# Reading a minibinder interface on a PaaX-like protein

The target is a bacterial transcriptional repressor PaaX-like central Cas2-like domain-containing protein, possibly just one domain of it.

Target sequence: MKYSRLTYEVLKLLIEGTFQFATEIIEAGYLANKSQDFRERYELFKSYNPKTIKHRINEMTKLGLLEQIEDEYLLTKRGKLLYQKMDAFFLDLPKNIPWDGRFDILIFDIPQFRARERDFLRNILKRAGFLAFQKSVYVYPHATESEISKILDLFPDKQLVLLKRVISPQIAKSLIYRFKKNKTIK

Starting binder: GRRRRSGDDDERAAELRERLREIHQRIMSAAARARRNGDPGAQAEIERLLDEYLDVYAEYEKTR

The binder lays two helices against the target. On the first, H24, I27 and M28 meet target I107, M28 also reaches F108, D109, Q159 and V161, and R35 lies beside the like-charged K158. On the second, I46 and L50 touch target L163, D51 forms a salt bridge with R165, and Y53 hydrogen-bonds to Q134. L54 and Y57 cover target F133 and I171, with A58 also against I171.

All structures and outcomes here are predictions, with no laboratory measurement behind them. Each variant is made from, and compared with, the baseline, meaning the best design so far. Residues numbered above 100 are the target's, and the rest are the binder's.

## The two helical faces

What do Q43Y and A58G do together? The variant ranks about the same, so the baseline stays. Q43 only grazes L163, and tyrosine finds no lasting partner. Removing the methyl group at 58 leaves just a faint contact with I171, suggesting that both positions are peripheral.

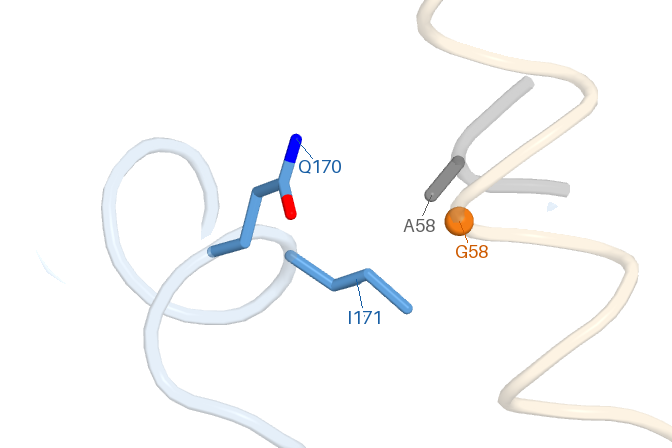
A58G near target Q170 and I171, with the old side chain gray, the new one orange and target residues blue. Each close-up shows one of several predicted models, with close polar atoms joined by dashes; some don't hold up in repeat predictions, and the text doesn't count them.

How do M28I and R35M fare? They rank worse and are dropped. The variant has no reliable placement, so its contacts cannot be read. Methionine at 35 removes a like-charge pairing with K158, but the shorter, branched isoleucine may not span M28's site between I107 and V161.

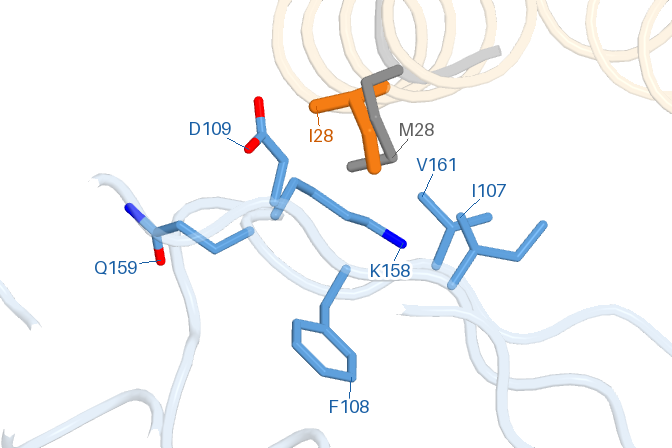
M28I with target I107, F108, D109, Q159 and V161.

What about M28Q with I46L? This pair ranks far worse, and the prediction settles on no clear binding position. Glutamine brings a polar amide to M28's largely nonpolar site, a plausible cost, though leucine's different shape beside L163 could also matter.

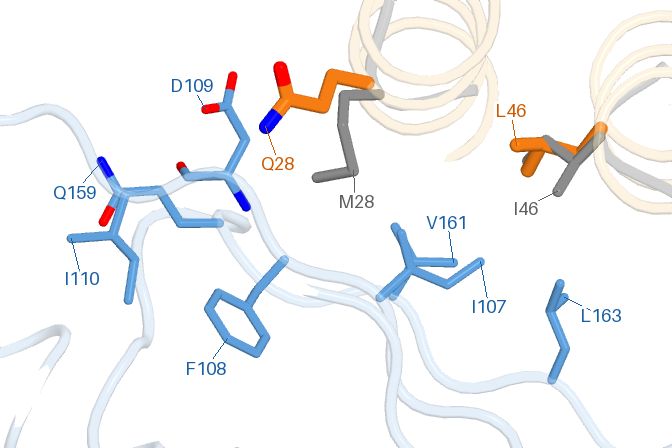
M28Q and I46L, overlaid on the baseline's pose, near target I107, V161 and L163.

What follows from R35L, L50V and L54H? The calculation strongly disfavors them and leaves the docking uncertain. R35 loses its charge beside K158, L50 is shortened beside L163 and R165, and polar histidine replaces the leucine against F133 and I171. Their effects cannot be separated.

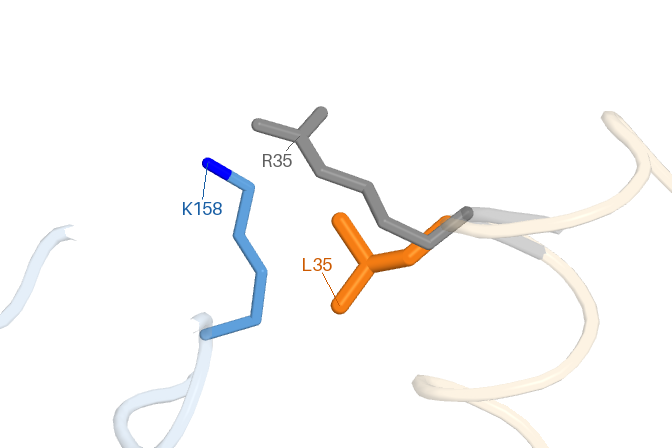
R35L, overlaid on the baseline's pose, beside target K158.

How does the binder respond to H24Q, R35Y and L54Q? It ranks worse, with no dependable arrangement on the target. In the baseline, H24 rests on I107 and hydrogen-bonds to the backbone of F108, which glutamine may not reproduce. A polar side chain at 54 or a ring beside K158 could also contribute.

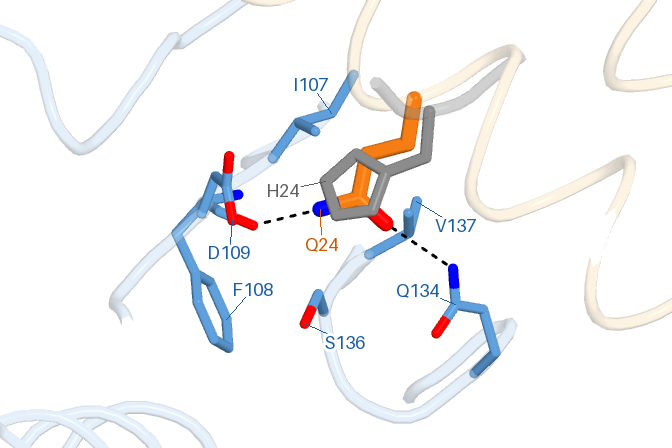
H24Q with target I107, F108, D109 and S136.

What happens with Q25K, R35W and Q43A? The variant is predicted to bind more weakly. The faint contacts of Q25 with D109 and Q43 with L163 fade, while tryptophan still leans on K158. Removing the like charge is no guarantee of a gain, and the contacts do not clearly explain the loss.

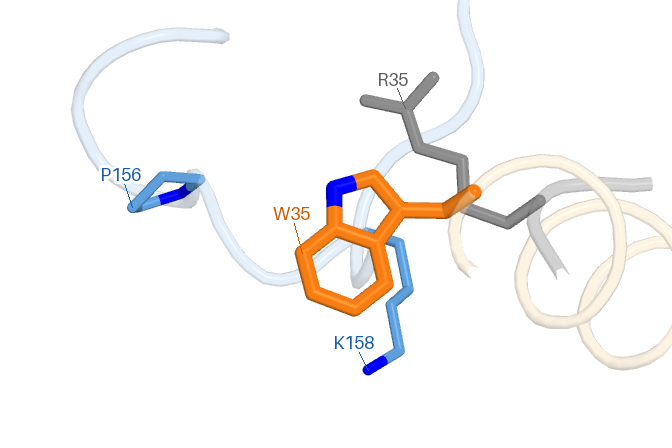
R35W near target P156 and K158.

Where do E47W and Y53I lead? They rank far worse and yield no trustworthy complex. Tryptophan replaces an acid that brushes R165 with a bulky ring, and isoleucine cannot make Y53's hydrogen bond to Q134. Either may be responsible, and the starting design remains the baseline.

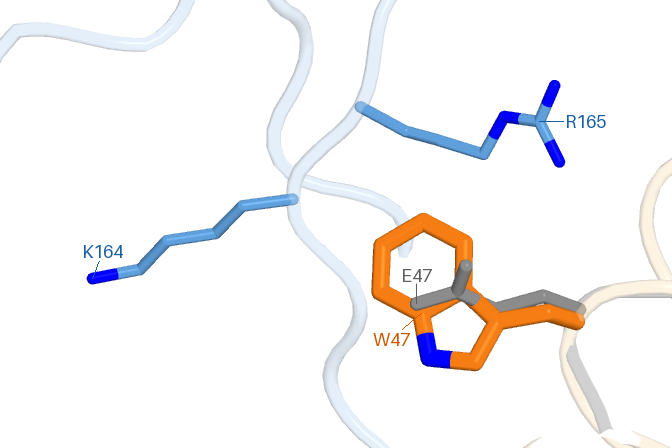
E47W, overlaid on the baseline's pose, near target K164 and R165.

## Around D109 and K158

What comes of R17Q and A32R? The variant ranks better and becomes the baseline. Position 17 has no stable contact before or after. A32 has none either, but the long, positive arginine reaches D109 to form a salt bridge, and H24 gains a contact with S136. The bridge is a likely contributor, although the edits are not tested apart.

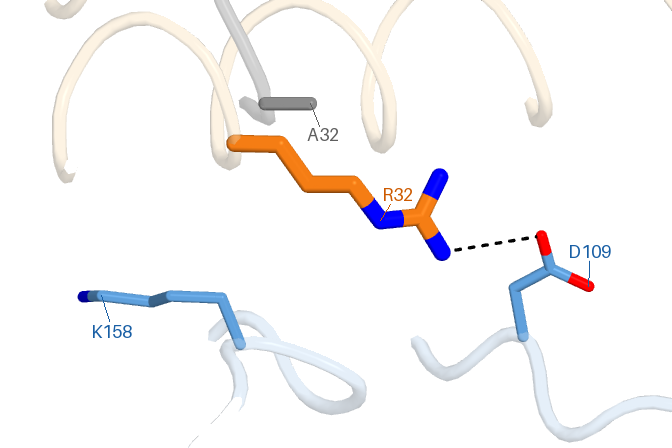
A32R with target D109 and K158.

How do A31N and L50V compare? The calculation favors them, and both are carried forward. A31 scarcely reaches V161, whereas asparagine sits against it and hydrogen-bonds to the backbone of D157, K158 and L160. Its short amide appears well matched to these exposed backbone groups. V50 keeps L163 but lets go of R165. Elsewhere, R32 gains contact with K158, while I46 leaves L163 and H24 leaves S136.

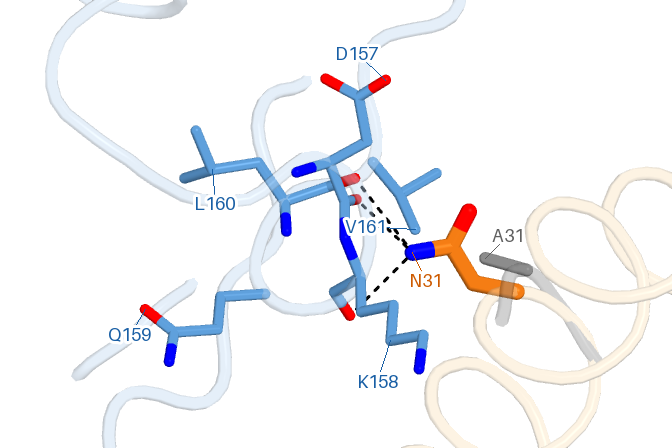
A31N with target D157, K158, L160 and V161.

What is the effect of R32E and K62R? The ranking hardly moves, and neither is kept. Glutamate gives up the salt bridge with D109 but still touches K158, and position 62 loses its slight contact with Q170. The bridge seems dispensable here, perhaps because an acid suits the neighboring lysine.

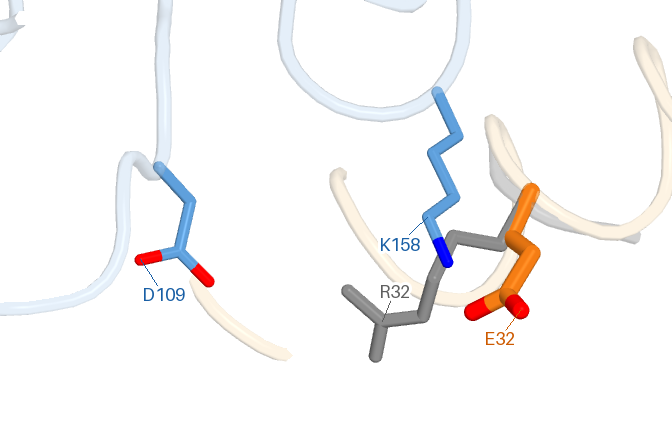
R32E with target D109 and K158.

What do I27Y and R35Y bring? The variant is strongly disfavored, and its position on the target is unresolved. Large rings replace I27 against I107 and R35 against D157 and K158. Crowding is possible at either site, and the charge that may complement D157 is gone.

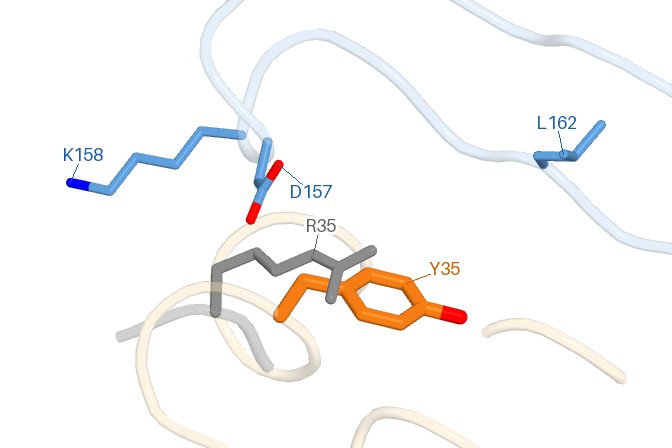
R35Y, overlaid on the baseline's pose, near target D157, K158 and L162.

## The F133 patch and the V161 strand

How does the combination of R35K, Y53H and Y57R rank? It comes out level, leaving the baseline in place. Lysine preserves R35's charge and its contacts with D157 and K158. Position 53 shifts from V137 to Q134. R57 gives up Q134 but still lies along F133 and I171 and hydrogen-bonds to the backbone of F133, so its long carbon chain may stand in for the ring.

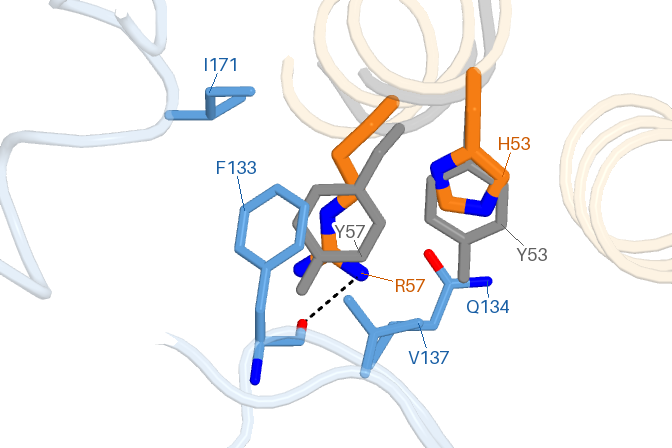
Y57R and Y53H with target F133, Q134, V137 and I171.

And E47H with L54R? This variant ranks far worse and cannot be placed with confidence. L54 sits against F133 and I167, nonpolar neighbors that offer arginine's charge little compensation. Histidine also removes the acid near R165, so the cause may be shared.

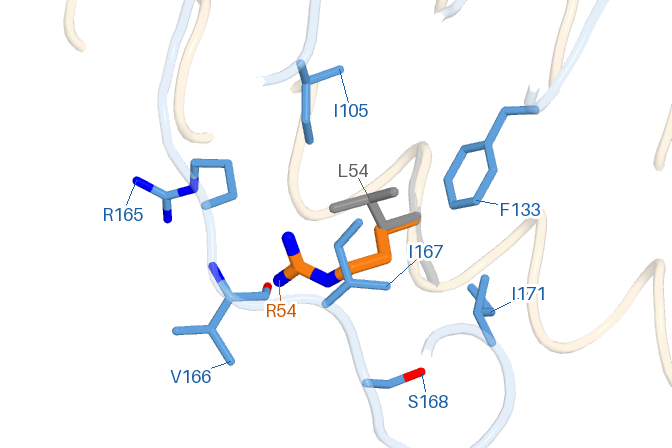
L54R, overlaid on the baseline's pose, near target I105, F133, R165 and I167.

What do M28F, R36D and Y57F change? The variant is predicted to bind more tightly and becomes the baseline. F28 keeps methionine's contacts and adds L160. At 36, a like-charge pairing with K158 turns into a salt bridge. F57 holds F133, Q134 and I171 without the hydroxyl. Meanwhile, H24 moves its hydrogen bond from the F108 backbone to D109, R32 loses its bridge to D109, and I27 leaves I107. The charge reversal is an appealing explanation, but it is not isolated.

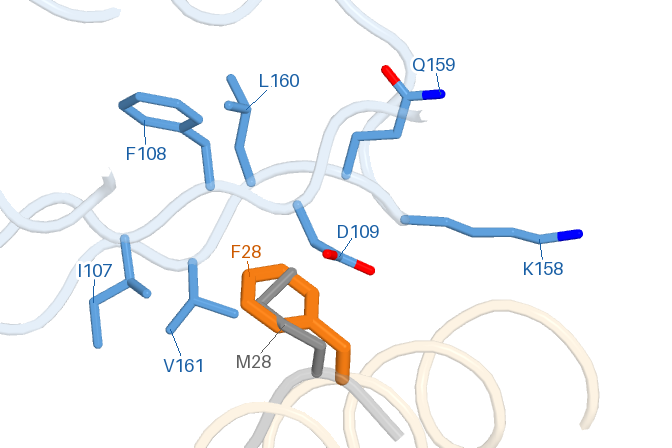
M28F with target I107, F108, D109, Q159, L160 and V161.

What results from F28N and R32W? The pair ranks far worse and is discarded. Asparagine hydrogen-bonds to D109 but abandons I107, F108 and Q159 through V161. Tryptophan loses R32's contact with K158. One polar bond seems a poor trade for broad nonpolar coverage, in line with the glutamine variant at 28.

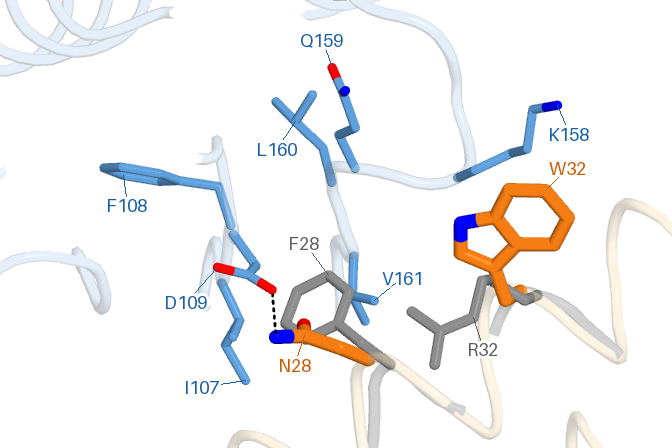
F28N and R32W with target I107, D109, K158 and V161.

How are R35M and L54W received? The calculation disfavors them by a wide margin. Methionine keeps K158 but loses D157, and N31 loses its hydrogen bond to the D157 backbone. Tryptophan retains leucine's current partners, I105 and F133, and adds I167. Extra contact need not mean a better fit: the large ring may shift the binder, or the cost may lie at 35.

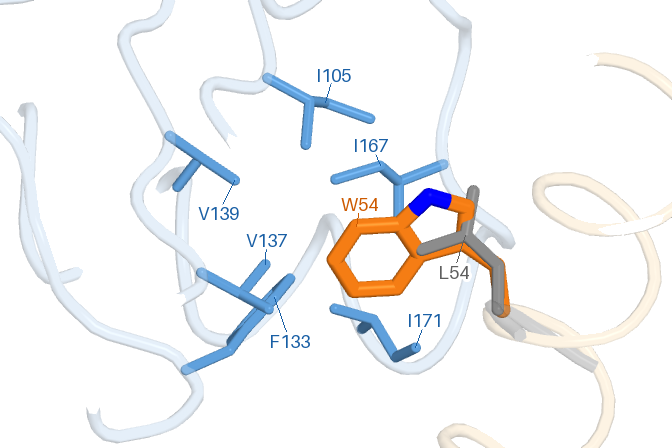
L54W with target I105, F133, I167 and I171.

What happens under H24V, N31Q and L54Y? The variant ranks far worse, with no credible binding geometry. Valine cannot make H24's hydrogen bond to D109, glutamine may overshoot N31's backbone partners, and tyrosine adds bulk beside I105 and F133. Any of these could contribute.

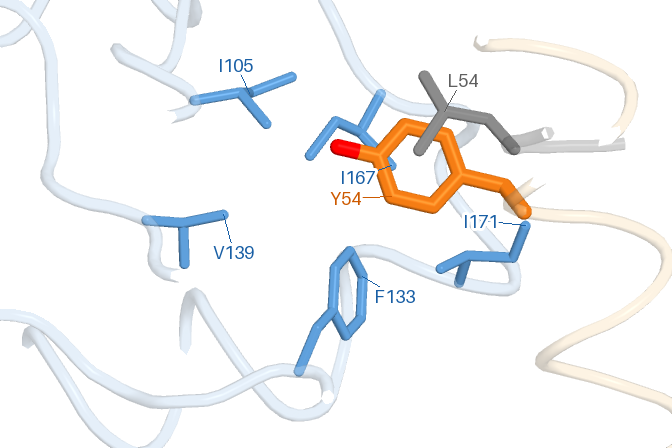
L54Y with target I105, F133, I167 and I171.

Where do F28M and F57M stand? They rank about the same, so the baseline is retained. Each methionine touches the same target residues as the ring it replaces. H24 returns from D109 to I107 and the F108 backbone, and I27 regains I107. Nonpolar reach appears to matter more than aromaticity, which also points toward R36D as a source of the earlier gain.

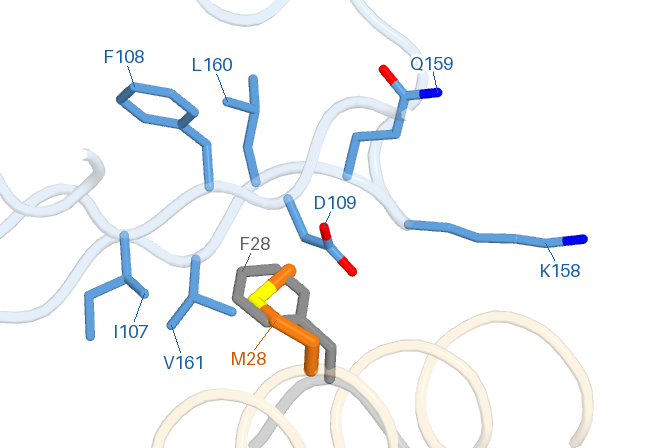
F28M with target I107, F108, D109, Q159, L160 and V161.

## What this target wants

The best design carries R17Q, M28F, A31N, A32R, R36D, L50V and Y57F. It ranks far better than the start, and its interface is predicted with confidence.

Final binder: GRRRRSGDDDERAAELQERLREIHQRIFSANRRARDNGDPGAQAEIERLVDEYLDVFAEYEKTR

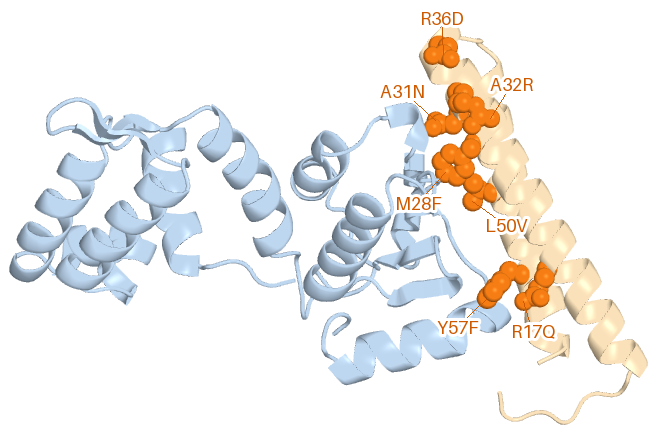
The final complex, with the target pale blue, the binder pale orange and side chains that differ from the start as orange spheres.

On the first helix, the predictions favor phenylalanine or methionine at 28, spanning target I107 to V161, and asparagine at 31 to bond with the backbone around K158. They also favor an acid at 36 facing K158, arginine or lysine at 35 beside D157, and keeping H24 near F108 and D109. Position 32 accepts either charge.

On the second helix, the favored design has V50 against target I107 and L163, the acids E47 and D51 paired with R165, Y53 against V137, and L54 against I105 and F133. Position 57 accepts a ring or a long chain across F133 and I171.

The calculation disfavors every variant with a polar or β-branched residue at 28, an uncharged residue at 35, or a replacement for E47 or L54. Because these edits always come with others, they are patterns to avoid, with their individual costs still uncertain.